The binder, a nanobody, covers a patch on a halobacterial output domain-containing protein where the edge of a β-strand lies beside short helical stretches and the loops joining them. The surface mixes hydrophobic side chains, exposed backbone and a few charges.

Target sequence: MSMRVIDAIAAELDIDPLELDTPLFEVINPEALDRLFRDDVDCTVSFAYDDYEVTVSNDGTVTVDGSTYRP

Starting nanobody: QVQLQESGGGLVQAGGSLRLSCAASGSFDVDSEEGWYRQAPGKEREFVAGIDDDGRLRYADSVKGRFTISRDNAKNTVYLQMNSLKPEDTAVYYCAVALIYPPPKRPHNKVVLHYWGQGTQVTVSS

The predicted pose of the binder on its target:
């Protein structure tokens, strides 16, 4: 599970990452994560985390409601 | 291994037509939508057209009536017929496959994985 996704969401919410209640594995499928990390082709995964739309690309870029968080 | 290969882009006069093709390789155990997105310089990538595994079609409002998506299942190829092209259609067009997963524990929203092609340039001159 990518710590970068958790850090990006916490940054958007302006809180400590430890204050996030929803576990990431409850909102994203392991199969989608496996494809994202394993494939050599350009791919992204998008999901809702609470009220936020999160997009993660296989280059490590995370977008939370239009705010981009780079590795 | 999933791979997507676009072809058919180019330079065309306004009012003209182009046909884009996307050959896809790979197989999927989940619901999918194959389609096209585009990205103009300085703009975000936007949805253009899609066809799902039930054959349902979707189009962006800006292209309805001008663009037609179709699929040849025997060749695993999706086509975008673009008619009545306008200069504002100028963009890099990306073939995409969307894999649509239900959320594992919170079935509020789907999880969508997109595979992206390399893109093909479409330029419409006035």
């Amino acid at each position: 599970m990518s710590m970068r996704v958790i850090d990006a969401i916490a940054a958007e919410l302006d809180i400590d990452p430890l204050e996030l209640d929803t576990p990431l594995f409850e909102v994203i499928n392991p199969e989608a994560l496996d494809r994202l990390f394993r494939d050599d082709v350009d791919c992204t995964v998008s999901f809702a985390y609470d009220d936020y739309e999160v997009t993660v690309s296989n280059d490590g870029t995370v977008t939370v409601d239009g705010s981009t968080y780079r590795p | 291994q999933v791979q997507l290969q676009e072809s058919g882009g180019g330079l065309v006069q306004a009012g003209g037509s182009l046909r884009l093709s996307c050959a896809a390789s790979g197989s999927f155990d989940v619901d999918s939508e194959e389609g096209w997105y585009r990205q103009a310089p300085g703009k975000e990538r936007e949805f253009v057209a899609g066809i799902d595994d039930d054959g349902r079609l979707r189009y962006a409002d800006s292209v309805k009536g001008r663009f037609t998506i179709s699929r040849d299942n025997a060749k695993n190829t999706v086509y975008l017929q673009m008619n009545s092209l306008k200069p504002e259609d100028t963009a890099v067009y990306y073939c995409a496959v969307a894999l649509i997963y239900p959320p594992p524990k919170r079935p509020h929203n789907k999880v969508v994985l997109h595979y992206w092609g390399q893109g093909t340039q479409v330029t419409v001159s006035s």

Numbering runs sequentially along each chain rather than by an antibody scheme; here, residues numbered 99 and above are the binder's and lower numbers are the target's. At the start, the binder's CDR3 loop reaches over target Glu26 to Arg35 and, with framework residue Trp116, runs along target Val41 to Ala48. All structures and outcomes come from computer modelling, and no binding has been measured.

## Round 1: Leu99→Met

Leu99→Met is predicted to be neutral. Leucine rests against target Arg35, whereas the more flexible methionine finds no stable partner. Elsewhere, binder Pro104 picks up target Phe25. The starting sequence remains the working design.

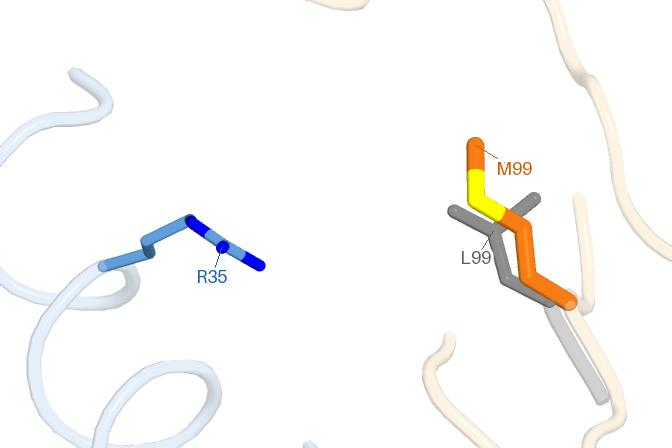
Leu99→Met beside target Arg35, with the old side chain in gray, the new one in orange and target residues in blue. The close-ups each come from a single predicted structure, whose polar contacts are dashed; some don't hold up in repeat predictions, and the text doesn't count them.

## Round 2: Leu113→Gln

With Leu113→Gln, the design ranks about the same. Glutamine keeps leucine's contacts with target Ala32 and Arg35, hydrogen bonds to the Ala32 backbone and reaches Cys43 and Val45. Binder Lys105 also gains a salt bridge to target Glu26, and Arg106 meets Thr22. The cost of partly burying a polar amide may offset these additions, and leucine stays.

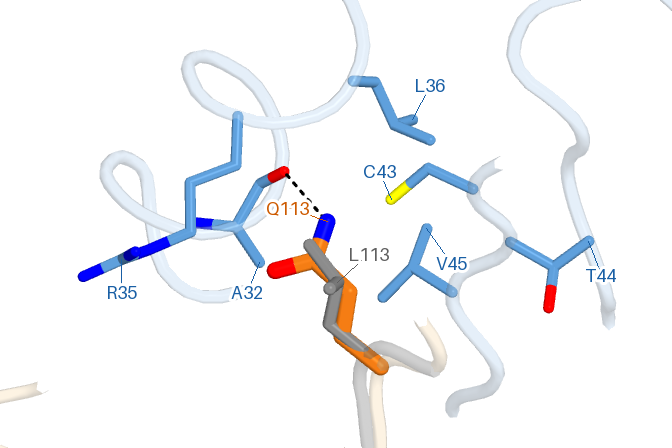
Leu113→Gln among target Ala32, Arg35, Leu36, Cys43 and Val45.

## Round 3: Leu99→Phe

Leu99→Phe leaves the predicted chance of binding unchanged and is not kept. Like methionine, the aromatic ring gives up target Arg35 without settling anywhere else on the target. Leucine's contact there therefore seems to contribute little.

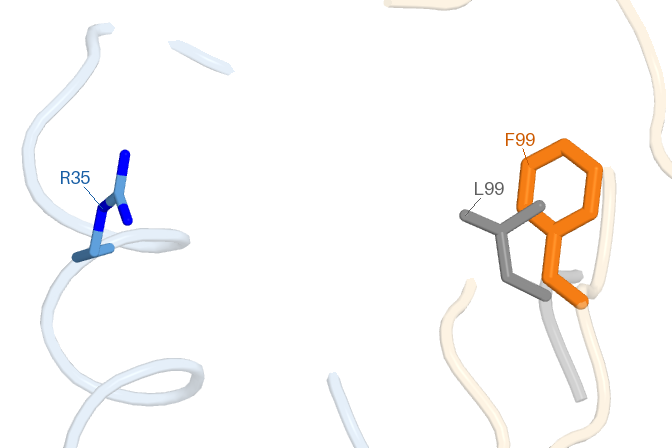
Leu99→Phe next to target Arg35.

## Round 4: Val112→Pro

Val112→Pro is predicted to be strongly deleterious. Valine's backbone hydrogen bonds to that of target Ser46, and with proline the model cannot place the binder reliably. Proline has no amide hydrogen to donate and fits poorly in a β-strand, so it probably breaks the pairing between the chains.

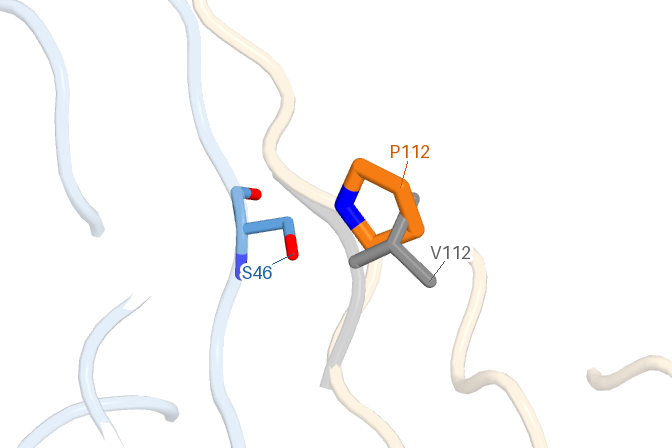
Val112→Pro near target Ser46, with the variant overlaid on the earlier design's pose.

## Round 5: Lys110→Trp

The Lys110→Trp variant ranks worse. Lysine only grazes target Ser46 and Phe47, and tryptophan is just as loosely engaged with those two and Ala48. These contacts do not explain the drop, though a large hydrophobic ring with nowhere to bury itself may suit the loop poorly.

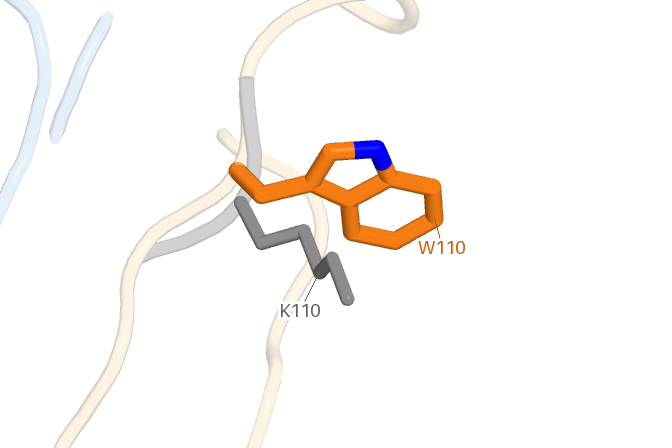
Lys110→Trp, with no target residue close enough to be drawn.

## Round 6: Leu113→Val

Leu113→Val is predicted to be beneficial and becomes the working design. Where leucine leans on target Ala32 and Arg35, the shorter valine sits against hydrophobic Leu36 and Val45. Binder Pro104 also gains target Phe25. Valine's β-branched shape favors an extended strand and may let this segment seat more closely, an advantage that neither leucine nor glutamine offers.

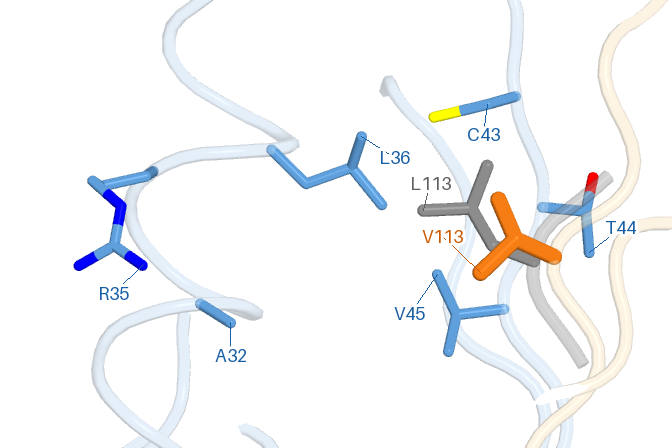
Leu113→Val with target Ala32, Arg35, Leu36 and Val45 around it.

## Round 7: Tyr115→Lys

Tyr115→Lys makes binding less likely, by the model. In the working design, tyrosine lies against target Leu36, Val41 and Cys43; lysine merely brushes these and Asp42, and binder Pro104 loses target Phe25. A thin, charged chain is probably a poor cover for this nonpolar patch, even with an aspartate nearby.

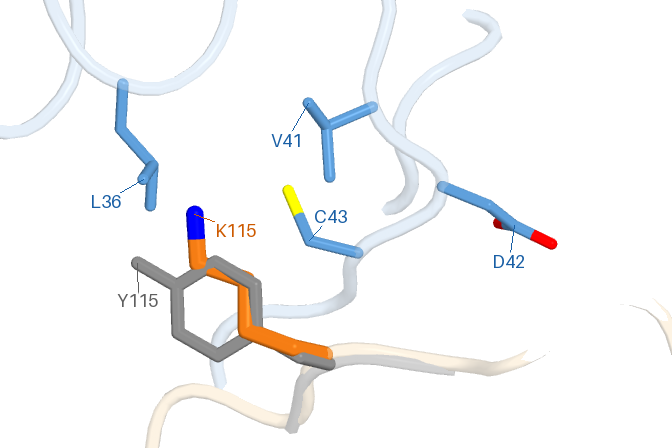
Tyr115→Lys facing target Leu36, Val41, Asp42 and Cys43.

## Round 8: Lys105→Arg

Swapping one basic residue for another, Lys105→Arg is predicted to be neutral. Both lie against target Glu26 and form a main-chain hydrogen bond with it. That bond needs no particular side-chain tip, which may be why the exchange matters so little. Lysine is retained.

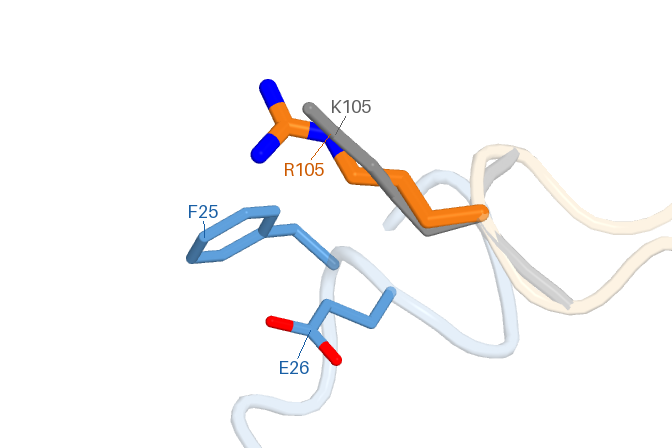
Lys105→Arg alongside target Phe25 and Glu26.

## Round 9: Val111→Arg

After Val111→Arg, the design ranks far worse. Valine makes a hydrophobic contact with target Ile28, right beside the paired backbone of binder Val112. The arginine variant has no dependable binding pose, plausibly because a long, charged side chain cannot be accommodated against this nonpolar spot.

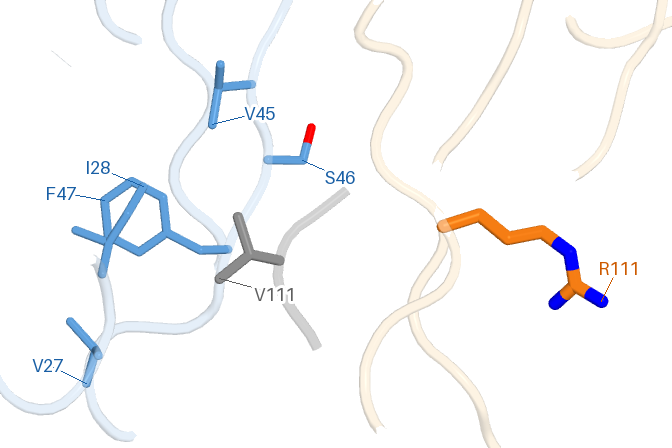
Val111→Arg, superimposed on the earlier design's pose, near target Val27, Ile28, Val45 and Phe47.

## Round 10: Pro104→Ile

Pro104→Ile is predicted to be deleterious. Proline nestles against target Phe25, Glu26, Val27 and Ile28, while isoleucine shifts to Ile28 and Asn29. Neighboring binder Pro103 loses target Val27, and a new salt bridge from Lys105 to target Glu26 does not compensate. The proline ring may be shaping the loop as well as filling space.

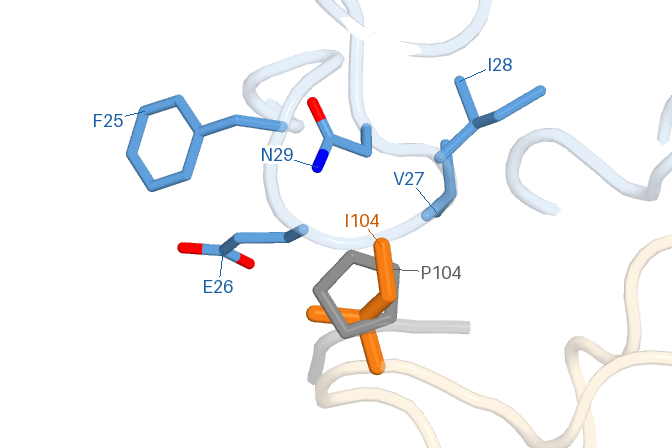
Pro104→Ile against the target stretch from Phe25 to Asn29.

## Round 11: His114→Leu

His114→Leu ranks level with the working design and is not carried forward. The backbone hydrogen bond to target Thr44 survives, and leucine adds some packing against the same residue. This position appears to contribute mainly through its main chain.

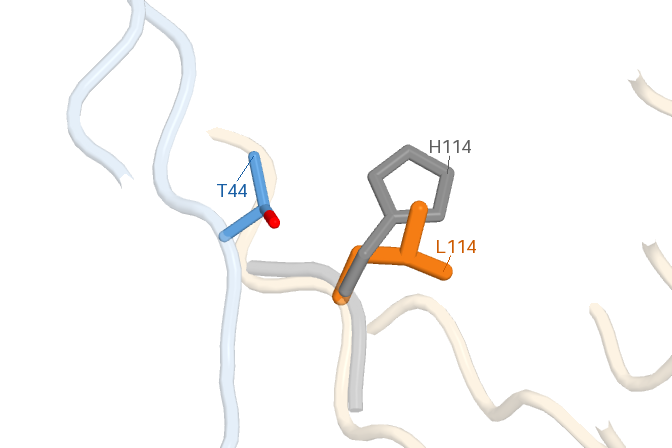
His114→Leu opposite target Thr44.

## Round 12: Tyr115→Trp

The Tyr115→Trp variant is more likely to bind, by the model, and takes over as the working design, with Val113 retained. Tryptophan touches the same target residues as tyrosine, Leu36, Val41 and Cys43, while binder Val113 lets go of Leu36. Since it gains no new partners, the benefit may come from the broader ring covering the patch more fully, consistent with the poorer result for lysine.

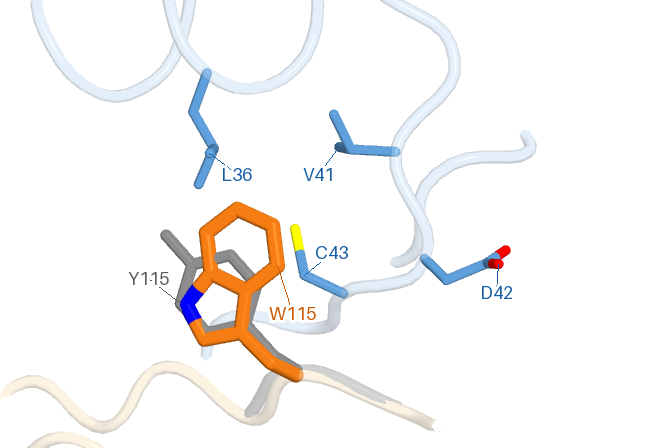
Tyr115→Trp over target Leu36, Val41, Asp42 and Cys43.

## Round 13: Pro104→Lys

With Pro104→Lys, the design ranks worse. Lysine keeps no lasting hold on the target's Phe25 to Ile28 stretch, where proline sits. The disturbance spreads to both sides: binder Pro103 leaves target Val27, and Lys105 loses its backbone bond and packing with target Glu26. This suggests that Pro104 helps position its neighbors.

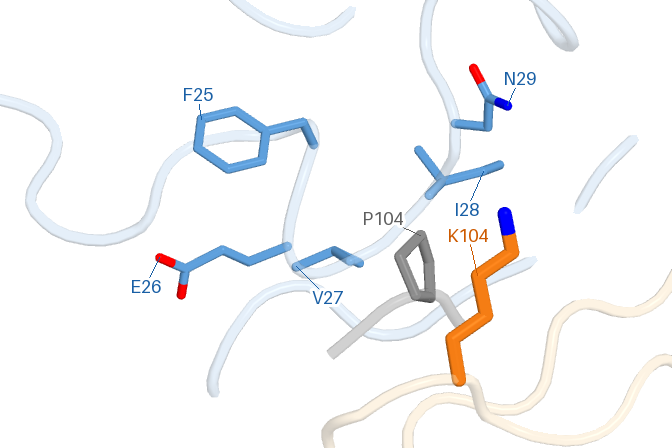
Pro104→Lys near target Phe25, Glu26, Val27, Ile28 and Asn29.

## Round 14: Pro104→Leu

The model predicts Pro104→Leu to be deleterious. Like isoleucine, leucine trades proline's contacts with target Phe25, Glu26 and Val27 for Asn29, keeping Ile28, and binder Pro103 comes off Val27. Binder Lys105 and Arg106 gain a salt bridge and packing, respectively, with target Glu26, but these do not make up the loss. Hydrophobicity alone seems insufficient here.

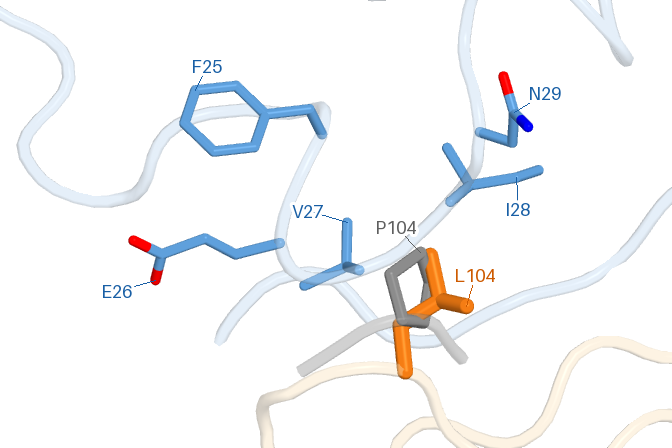
Pro104→Leu beside target residues Phe25 through Asn29.

## Round 15: Pro104→Phe

Pro104→Phe makes binding much less likely, by the model. Proline's fit against target Phe25 to Ile28 gives way to a complex whose arrangement is uncertain, so no new contacts can be assigned. The bulky ring may crowd the site while also removing proline's restraint on the backbone.

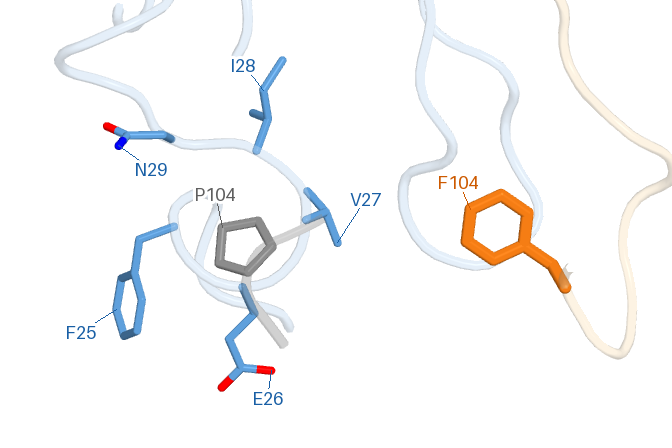
Pro104→Phe, placed on the earlier design's pose, with target Phe25 to Asn29.

## Round 16: Arg106→Leu

Arg106→Leu ranks below the working design. Arginine forms a salt bridge with target Glu26; leucine cannot, and rests on target Val27 instead. The new hydrophobic contact apparently does not replace a polar partner for the glutamate.

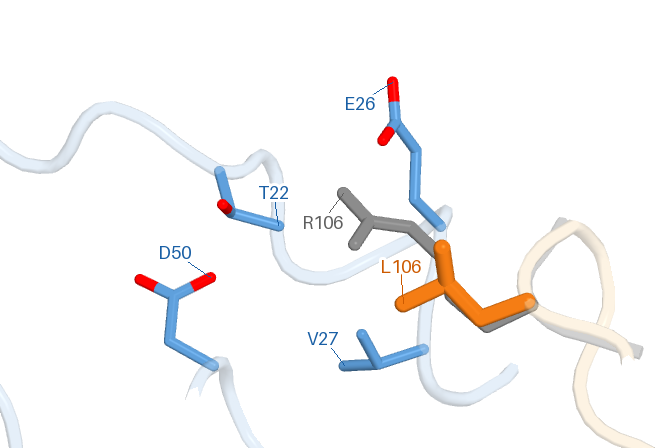
Arg106→Leu among target Thr22, Glu26, Val27 and Asp50.

## Round 17: Pro104→Ala

Pro104→Ala is predicted to be strongly deleterious. Of proline's partners on the target, alanine keeps only Val27. Contacts appear farther along the loop, with binder Arg106 forming a salt bridge to target Asp50 and Asn109 meeting target Ala48 and hydrogen bonding to its backbone, which suggests a shifted loop. With smaller and larger replacements both faring badly, proline's particular shape and stiffness are the likeliest explanation.

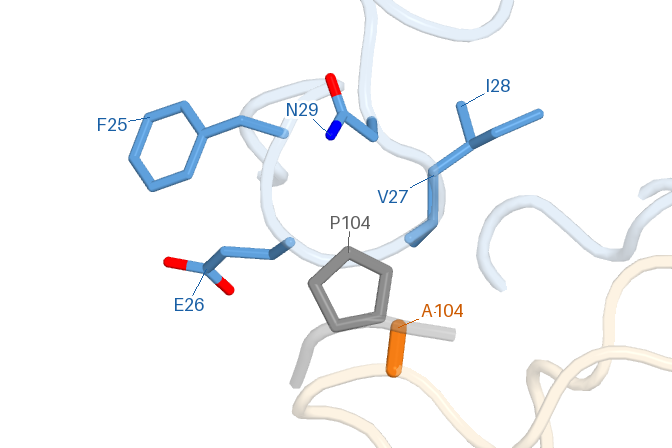
Pro104→Ala in front of target Phe25, Glu26, Val27, Ile28 and Asn29.

## Round 18: Val111→Thr

Val111→Thr ranks far worse. Valine's contact with target Ile28 is replaced by no trustworthy pose at all, as with arginine. Threonine nearly matches valine in shape, with a hydroxyl in place of a methyl, so the two variants together suggest that this site rejects polarity even when the size fits.

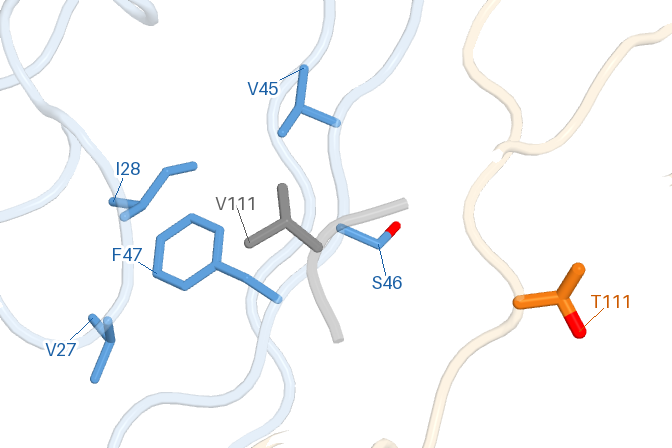
Val111→Thr near target Ile28, Val45 and Phe47, with the variant laid over the earlier design's pose.

## Round 19: Arg106→His

Arg106→His is predicted to be neutral, and arginine stays. Histidine gives up the salt bridge but lies against both target Glu26 and Val27, where leucine reaches only Val27. The salt bridge itself thus looks dispensable, provided a polar side chain still engages the glutamate.

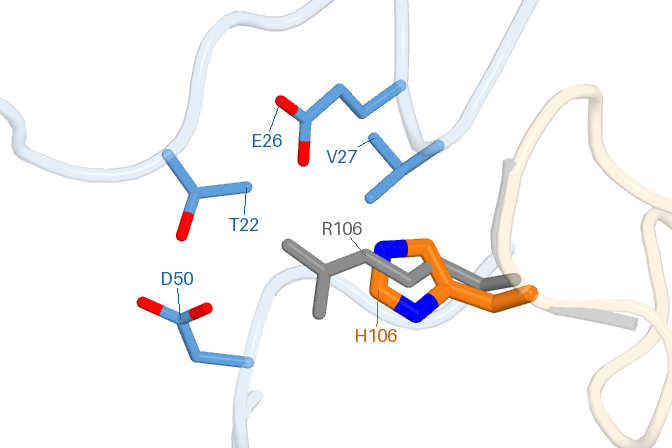
Arg106→His with target Thr22, Glu26, Val27 and Asp50 nearby.

## The final design and the target's preferences

The best design overall carries Leu113→Val + Tyr115→Trp. It ranks far better than the starting nanobody, and its interface is predicted with confidence.

Final sequence: QVQLQESGGGLVQAGGSLRLSCAASGSFDVDSEEGWYRQAPGKEREFVAGIDDDGRLRYADSVKGRFTISRDNAKNTVYLQMNSLKPEDTAVYYCAVALIYPPPKRPHNKVVVHWWGQGTQVTVSS

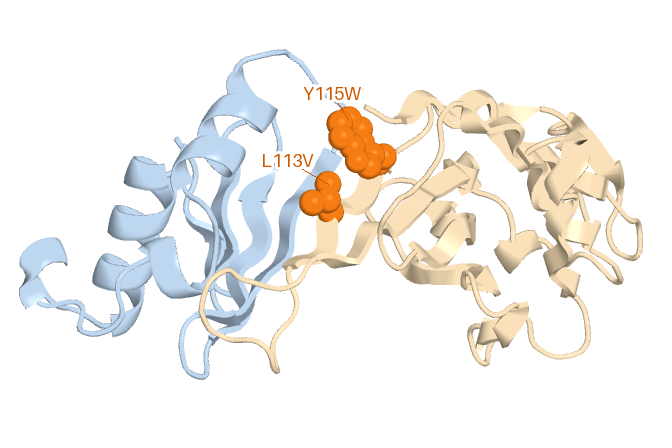
The whole final complex, with the target in pale blue, the binder in pale orange and the changed side chains, Val113 and Trp115, as orange spheres.

The predictions favor a binder that pairs with the target's strand edge, through backbone hydrogen bonds from Val112, His114 and Trp116 to target Ser46, Thr44 and Asp42. The side chains in between should be hydrophobic and fitted to their sites: valine at 111 against target Ile28, a compact valine at 113 against Val45, and a broad aromatic at 115, best of those tried as tryptophan, over Leu36, Val41 and Cys43.

Earlier in the loop, the model favors proline at 104 against target Phe25 to Ile28, with Pro103 on Val27. Target Glu26 is served by lysine or arginine at 105 and arginine or histidine at 106. Positions 99 and 114 tolerate the changes tried.

The predictions argue most strongly against proline at 112, polar or charged residues at 111, and replacing Pro104, especially with alanine or phenylalanine. Tryptophan at 110, lysine at 115 and leucine at 106 are also disfavored. Extra contacts do not by themselves earn a better prediction; on this target, intact backbone pairing and well-fitted hydrophobic side chains appear to count for more.